Biochemist: The starting design is an antibody Fv against a tetratricopeptide repeat protein from Acinetobacter.

Target: MDAVIQNDLAAMLTKGIGTDKNPEKVLFWLNKAAEQNFPEAQYNLANAYRDGVVVQKNEEKALELYLKAAEQNLPEAQSNAAYIYANTYNDLEKEKI

Starting design: VH: QVQLQESGPGLVKPSETLSLTCTVSGFTRRVNRWHWVRQAPGKGLEWLGVITFRRKTHYNTPFTSRLTISVDTSKNQFSLKLSSVTAADTAVYYCAREGNLAIDHWGQGTLVTVSS VL: EIVLTQSPDFQSVTPKEKVTITCRASQSVIFDLHWYQQKPDQSPKLLIKHADTLLSGIPSRFSGSGSGTDFTLTINSLEAEDAATYYCQQNYQTPYTFGQGTKLEIK

The two are predicted to dock like this:
Amino acid sequence: MDAVIQNDLAAMLTKGIGTDKNPEKVLFWLNKAAEQNFPEAQYNLANAYRDGVVVQKNEEKALELYLKAAEQNLPEAQSNAAYIYANTYNDLEKEKI
Amino acid sequence: QVQLQESGPGLVKPSETLSLTCTVSGFTRRVNRWHWVRQAPGKGLEWLGVITFRRKTHYNTPFTSRLTISVDTSKNQFSLKLSSVTAADTAVYYCAREGNLAIDHWGQGTLVTVSS
Amino acid sequence: EIVLTQSPDFQSVTPKEKVTITCRASQSVIFDLHWYQQKPDQSPKLLIKHADTLLSGIPSRFSGSGSGTDFTLTINSLEAEDAATYYCQQNYQTPYTFGQGTKLEIK
Repeated sequence: MDAVIQNDLAAMLTKGIGTDKNPEKVLFWLNKAAEQNFPEAQYNLANAYRDGVVVQKNEEKALELYLKAAEQNLPEAQSNAAYIYANTYNDLEKEKI
Repeated sequence: QVQLQESGPGLVKPSETLSLTCTVSGFTRRVNRWHWVRQAPGKGLEWLGVITFRRKTHYNTPFTSRLTISVDTSKNQFSLKLSSVTAADTAVYYCAREGNLAIDHWGQGTLVTVSS
Repeated sequence: EIVLTQSPDFQSVTPKEKVTITCRASQSVIFDLHWYQQKPDQSPKLLIKHADTLLSGIPSRFSGSGSGTDFTLTINSLEAEDAATYYCQQNYQTPYTFGQGTKLEIK
């Protein structure tokens, strides 16, 4: 399990999701790693949702994943979350819907 | 921790507008998507639509001309309006939250009957 | 629209038996398939998200498997409290859809 997840994550970081022969399988394992709170996996899955690579484009899902990775101090995720917020008006009250 | 509660009239006349409110309480720090789902008596679950954090809406195809979902952040509420109702709209209506990429919290549901 | 077809529609089962419910999607949803339990007169409850991730507080006798188009919910040793209707649901693309439901009853 862990070795398979590490191998798939490494392949995605090197080649990008869309170049893999079995990209749905790679995304499945990336999601498994993201659920285990691996910030690089959360970041890569967020990129897939942002760009619509293999999955349907979904900026809302991307933002949620970027924020999870950003809370773990991943700089790329912090930057991407800030960019999405710049295109949305300020969230002034965190306790409101 | 998040709690949702539906409210609104339980009886609506045909051709009128069904209007429901979901009151959200508890702590919500993450991006949330707010859903309405209904269930006709003895039938399965039917997704109606969603309003996202960025206030984008997506409605199930049969409802695109009749359904409006909106948010009132000052009251911690989101609402549903379904116009031109018929007896086919009789159902239990649930509000729900999508967080962590799945619908993970549901209100207790409120029965709305469409009858003369 | 992605149609989710569950099997069986209904099953009468004896406690301690293993129960398997399937969900087939009309097109790939990759891992965006979730399982809900609904007991009579109650709201649905999320059991499993993303095909195989068991939610906190859900008994370990529940498990999920599959990806793409074919998914399975398993109850390894049925208990009386598991009598309910079970739904699969996809949030891969709008409109979100539910399977038609599988009702489990105790013999």

How does it sit?

Structural biologist: All structures and binding effects here are computed, not measured. H: and L: mark the heavy and light chains, target residues have no prefix, and numbering is sequential along each chain. The heavy loops meet the helix carrying Glu60, Lys61 and Glu64, with framework residues against Ile97. The light loops cover the helix from Glu24 to Glu35 and reach Tyr49, Lys61 and the loop at Val54.

Biochemist: The first trial puts tyrosine in place of H:Lys56 and leucine in place of H:Gly99. What happens?

Structural biologist: This is expected to be a much stronger binder and becomes the baseline. In CDR-H2, the lysine has no steady partner, whereas tyrosine rests against Glu60. In CDR-H3, leucine only grazes Glu64, as glycine does. Elsewhere, L:Thr94 gains a hydrogen bond to Gln56 and L:Asp32 loses its salt bridge to Lys61. Added packing may help, but neither replacement can be credited separately.

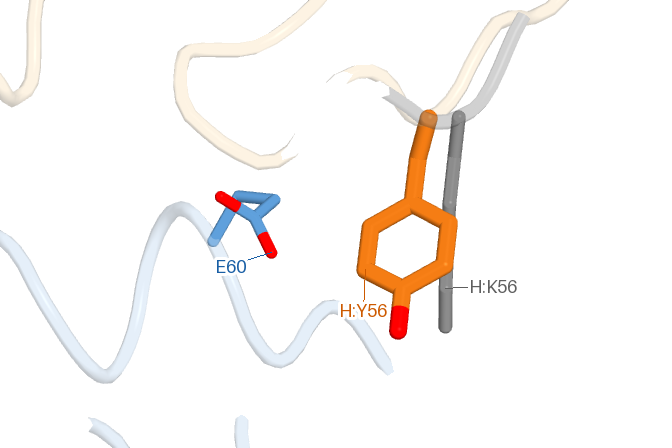
Tyrosine in place of H:Lys56 beside Glu60, with the old side chain gray, the new orange and target residues blue. Dashes in these pictures mark polar contacts in a single prediction; the text goes by what most predictions agree on, which may be fewer bonds.

Biochemist: What about alanine in place of L:Tyr92?

Structural biologist: It is predicted to be harmless, without improving on the baseline. This CDR-L3 tyrosine hydrogen-bonds to the Val54 backbone and lies against Val55, while alanine just brushes Gln56. Those tyrosine contacts appear dispensable.

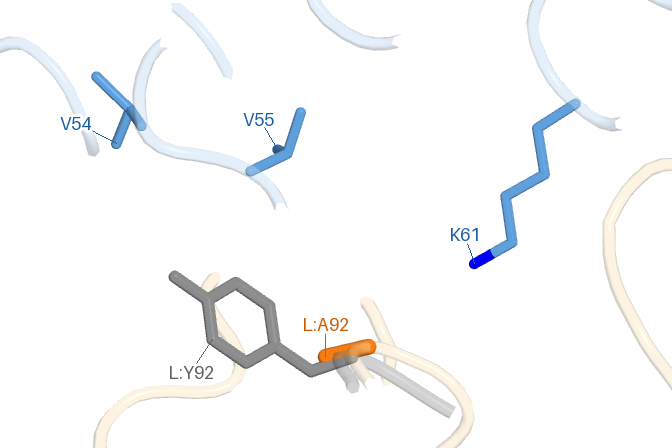
Alanine in place of L:Tyr92, near Val54, Val55 and Lys61.

Biochemist: And asparagine in place of L:Ile30?

Structural biologist: That is predicted to be very harmful. The CDR-L1 isoleucine sits against Glu24, and with asparagine the antibody cannot be placed reliably. A polar amide may suit this largely hydrophobic neighborhood poorly.

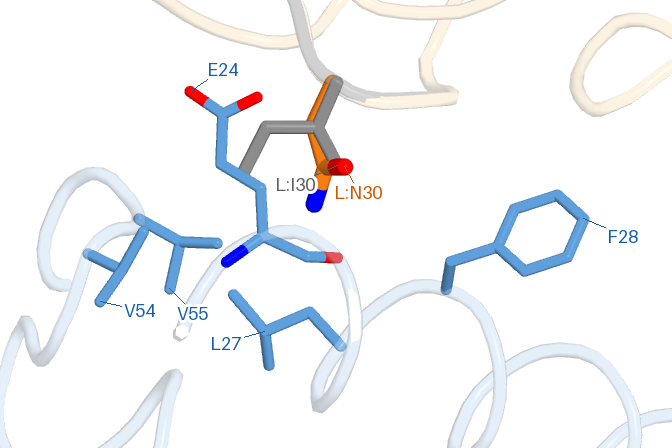
Asparagine in place of L:Ile30, overlaid on the baseline pose near Glu24, Leu27, Phe28 and Val54.

Biochemist: How about tryptophan in place of H:Arg33, with arginine in place of L:Thr53?

Structural biologist: A much weaker binder is expected. In the baseline, H:Arg33 in CDR-H1 forms a salt bridge with Glu64, and L:Thr53 in CDR-L2 hydrogen-bonds to Glu35. The variant sits differently, its tryptophan against Ala11 and Met12 and its new arginine near the like-charged Arg50. Losing both acidic partners may undermine the original fit.

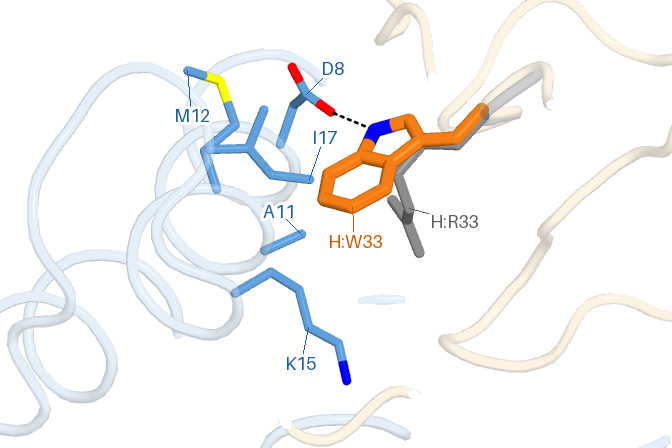
Tryptophan in place of H:Arg33 near Asp8, Ala11 and Met12, with the old binder overlaid on the new pose.

Biochemist: What does lysine in place of H:Leu99 do, alongside asparagine in place of L:Ser28?

Structural biologist: The pair is predicted to be very harmful. The leucine lightly touches Glu64, and the CDR-L1 serine hydrogen-bonds to Glu24. No dependable arrangement emerges for the variant, and those modest contacts do not explain so large a drop.

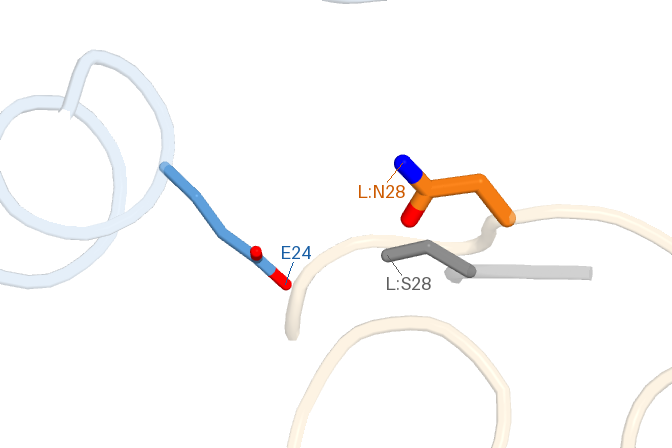
Asparagine in place of L:Ser28, beside Glu24.

Biochemist: Next comes serine in place of H:Thr52 and arginine in place of H:Leu101.

Structural biologist: This is expected to be a far weaker binder. The CDR-H2 threonine hydrogen-bonds to Glu60, while the CDR-H3 leucine nestles among Tyr49, Lys61 and Leu65. The new contacts are uncertain. A positive charge beside Lys61 could be costly, though the serine may contribute.

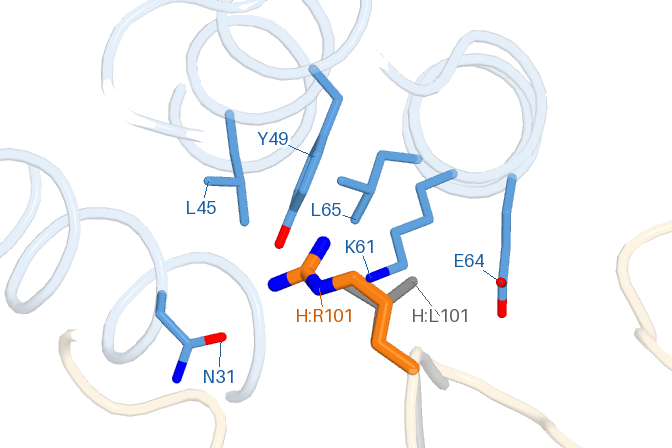
Arginine in place of H:Leu101, overlaid on the baseline pose near Tyr49, Lys61 and Leu65.

Biochemist: And histidine in place of H:Arg54, with phenylalanine in place of L:Tyr92?

Structural biologist: Together they are predicted to be very harmful. The CDR-H2 arginine forms salt bridges with Glu59 and Glu60, and the variant has no trustworthy placement. Since alanine is tolerated at L:Tyr92, suspicion falls on histidine, which is shorter than arginine and mostly uncharged.

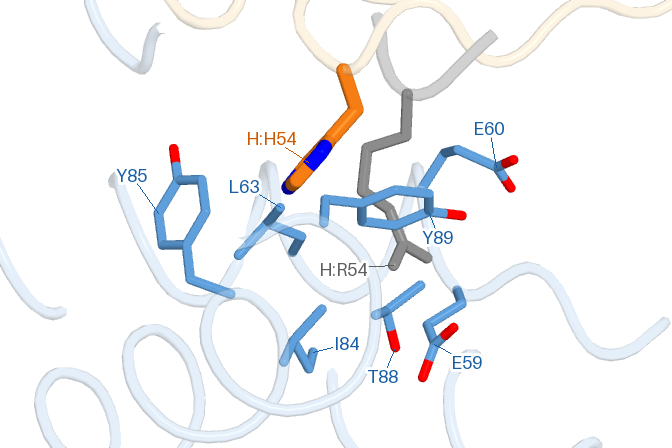
Histidine in place of H:Arg54, near Glu59, Glu60 and Thr88.

Biochemist: What about tyrosine in place of L:Thr94?

Structural biologist: It is predicted to be helpful and joins the baseline. In CDR-L3, threonine hydrogen-bonds to Gln56, whereas tyrosine only skims Gln56 and Asn58, so local contacts do not explain the gain. It may reflect a subtle resettling, since H:Phe27 and H:Trp34 pick up packing against Ile97, and H:Val31 against Leu63.

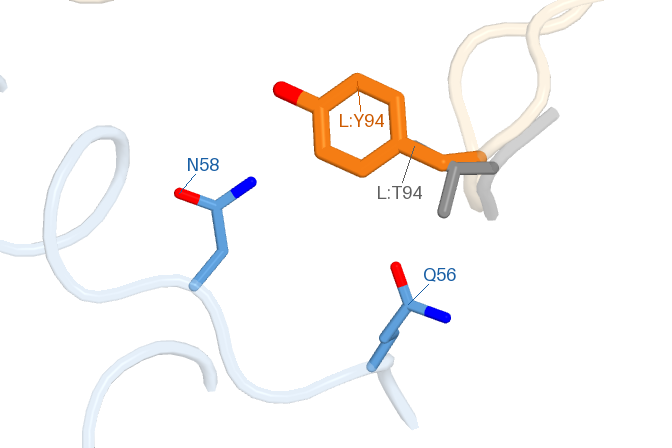
Tyrosine in place of L:Thr94, beside Gln56 and Asn58.

Biochemist: The next trial combines tyrosine in place of L:Phe31 with alanine in place of L:Tyr92.

Structural biologist: That is predicted to be harmless but no better, so the baseline stays. Either CDR-L1 ring lies against Leu27, Phe28 and Asn31, and the new hydroxyl hydrogen-bonds to Tyr49. Alanine gives up Val54 and Val55, and some heavy-chain contacts with Ile97 disappear. Gains and losses may cancel.

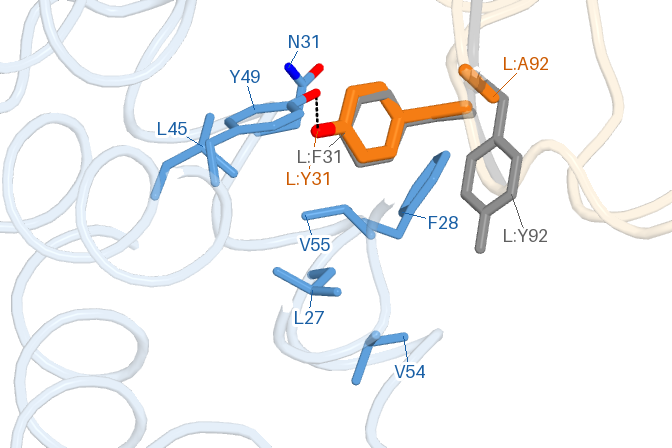
Tyrosine in place of L:Phe31 and alanine in place of L:Tyr92, with Leu27, Phe28, Tyr49 and Val55.

Biochemist: How about isoleucine in place of H:Val31 and phenylalanine in place of L:Tyr94?

Structural biologist: The result is expected to be a weaker binder. In CDR-H1, valine touches Leu63, Glu64 and Leu67, but isoleucine misses Leu63. Phenylalanine loses the tyrosine's faint contacts, and H:Tyr56 leaves Glu60. Either the added bulk or the missing hydroxyl could be responsible.

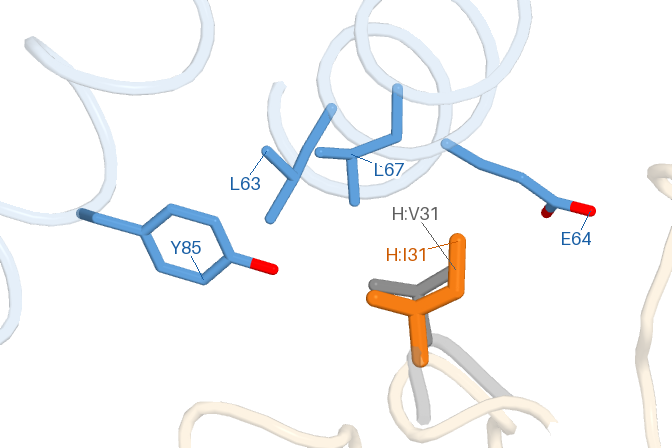
Isoleucine in place of H:Val31, near Leu63, Glu64 and Leu67.

Biochemist: And leucine in place of H:Asn100, with methionine in place of L:Ile30?

Structural biologist: These replacements are predicted to be very harmful together. The CDR-H3 asparagine hydrogen-bonds to Lys68 and, through its backbone, to Glu64, while the isoleucine leans on Glu24. The variant's position is unresolved. Leucine's side chain cannot hydrogen-bond and methionine is more flexible than isoleucine, so either might loosen the fit.

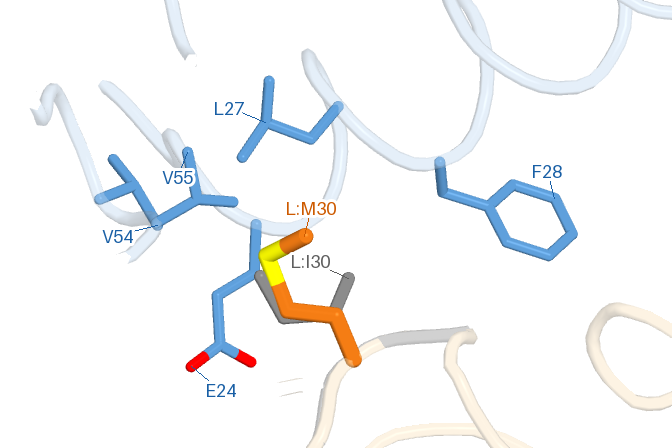
Methionine in place of L:Ile30, overlaid on the baseline pose near Glu24, Leu27 and Val54.

Biochemist: What does aspartate in place of H:Arg33 do?

Structural biologist: A far weaker binder is expected. Arginine pairs with Glu64, and no convincing complex emerges with aspartate. The likely reason is that a salt bridge gives way to repulsion near Glu60 and Glu64.

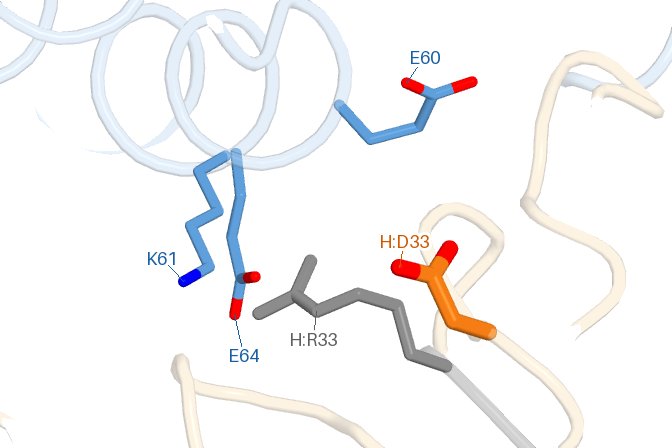
Aspartate in place of H:Arg33, near Glu60, Lys61 and Glu64.

Biochemist: What about arginine in place of H:Leu101, now with methionine in place of L:Tyr92?

Structural biologist: The combination is predicted to be very harmful. The leucine contacts Lys61 and Leu65, the tyrosine Val54 and Val55, and their replacements cannot be located with confidence. Both trials with this arginine fare badly, suggesting a preference for a nonpolar side chain, though neither isolates it.

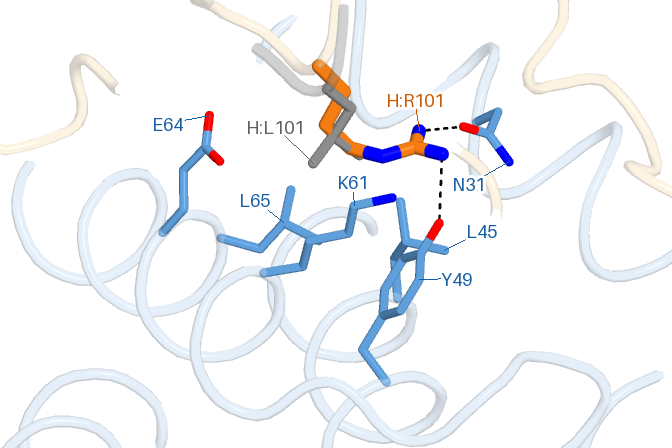
Arginine in place of H:Leu101, among Leu45, Tyr49, Lys61 and Leu65.

Biochemist: And asparagine in place of H:Phe53, with arginine in place of L:Ile30?

Structural biologist: This is expected to be a much weaker binder. The CDR-H2 phenylalanine rests on Tyr85 and Leu92 of the target, and the isoleucine on Glu24. How the variant sits is unclear. Both replacements trade hydrophobic surface for polar groups, plausibly at the cost of packing.

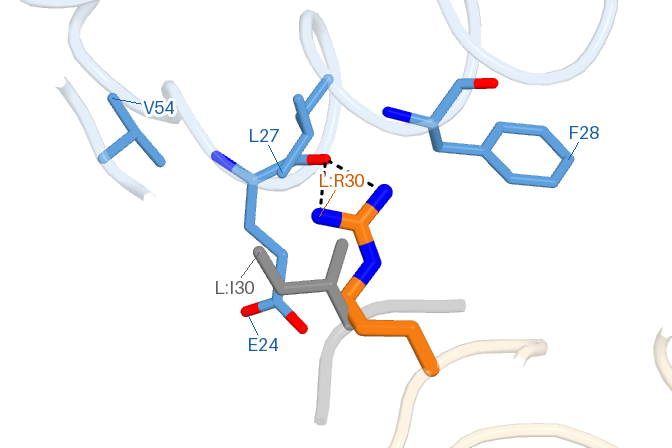
Arginine in place of L:Ile30, near Glu24, Leu27, Phe28 and Val54.

Biochemist: How about glutamate in place of L:Asp32, with alanine in place of L:Tyr92?

Structural biologist: The pair is predicted to be helpful, and both enter the baseline. In CDR-L1, aspartate hardly reaches Tyr49, whereas glutamate lies against it, hydrogen-bonds to it and forms a salt bridge with Lys61. Alanine surrenders the tyrosine's contacts, while L:Ile30 regains Val54. Alanine alone changes little on an earlier baseline, so glutamate's extra reach is the likelier cause, although the two may cooperate.

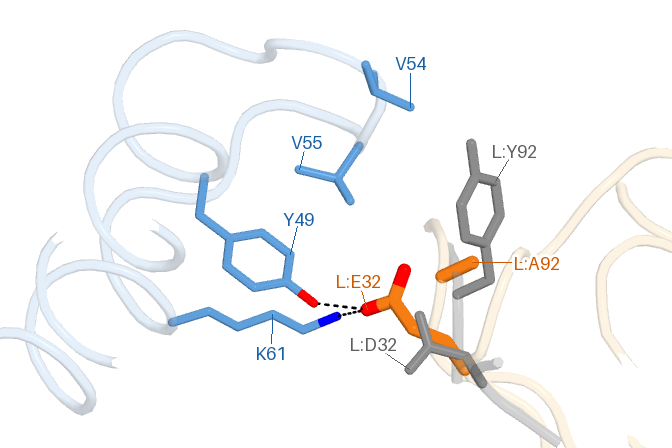
Glutamate in place of L:Asp32 and alanine in place of L:Tyr92, with Tyr49, Val54, Val55 and Lys61.

Biochemist: Which design is best overall?

Structural biologist: The one carrying H:Tyr56, H:Leu99, L:Glu32, L:Ala92 and L:Tyr94, which is expected to be a much stronger binder than the start and has a confidently modelled interface.

Its sequence: VH: QVQLQESGPGLVKPSETLSLTCTVSGFTRRVNRWHWVRQAPGKGLEWLGVITFRRYTHYNTPFTSRLTISVDTSKNQFSLKLSSVTAADTAVYYCARELNLAIDHWGQGTLVTVSS VL: EIVLTQSPDFQSVTPKEKVTITCRASQSVIFELHWYQQKPDQSPKLLIKHADTLLSGIPSRFSGSGSGTDFTLTINSLEAEDAATYYCQQNAQYPYTFGQGTKLEIK

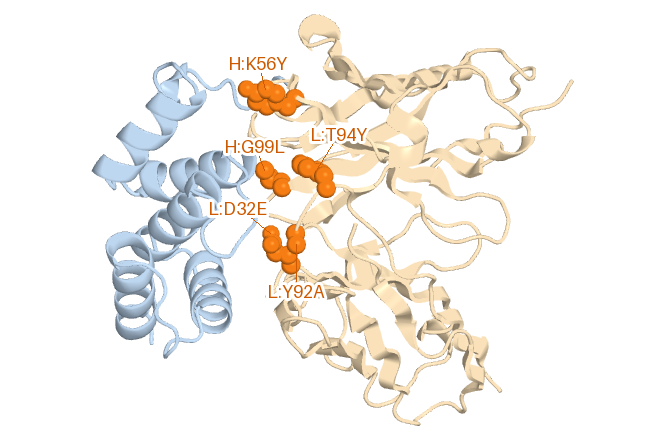
The whole final complex, with the target pale blue, the binder pale orange and side chains that differ from the start as orange spheres.

Biochemist: So what does this target want from a binder?

Structural biologist: The predictions favor matched charges: H:Arg33 and H:Arg54 facing Glu59, Glu60 and Glu64, and the long acidic L:Glu32 reaching Lys61 and Tyr49. They favor hydrophobic packing from H:Val31, H:Phe53, H:Leu101 and L:Ile30, an aromatic ring at L:Phe31, and hydrogen bonds from H:Asn100 and L:Ser28, though much of that evidence comes from paired replacements. H:Tyr56 with H:Leu99 is favored, as is L:Tyr94, despite little direct contact, and the small L:Ala92 suffices. They argue against removing or reversing those arginine charges, and against polar or charged side chains in place of L:Ile30 or H:Leu101.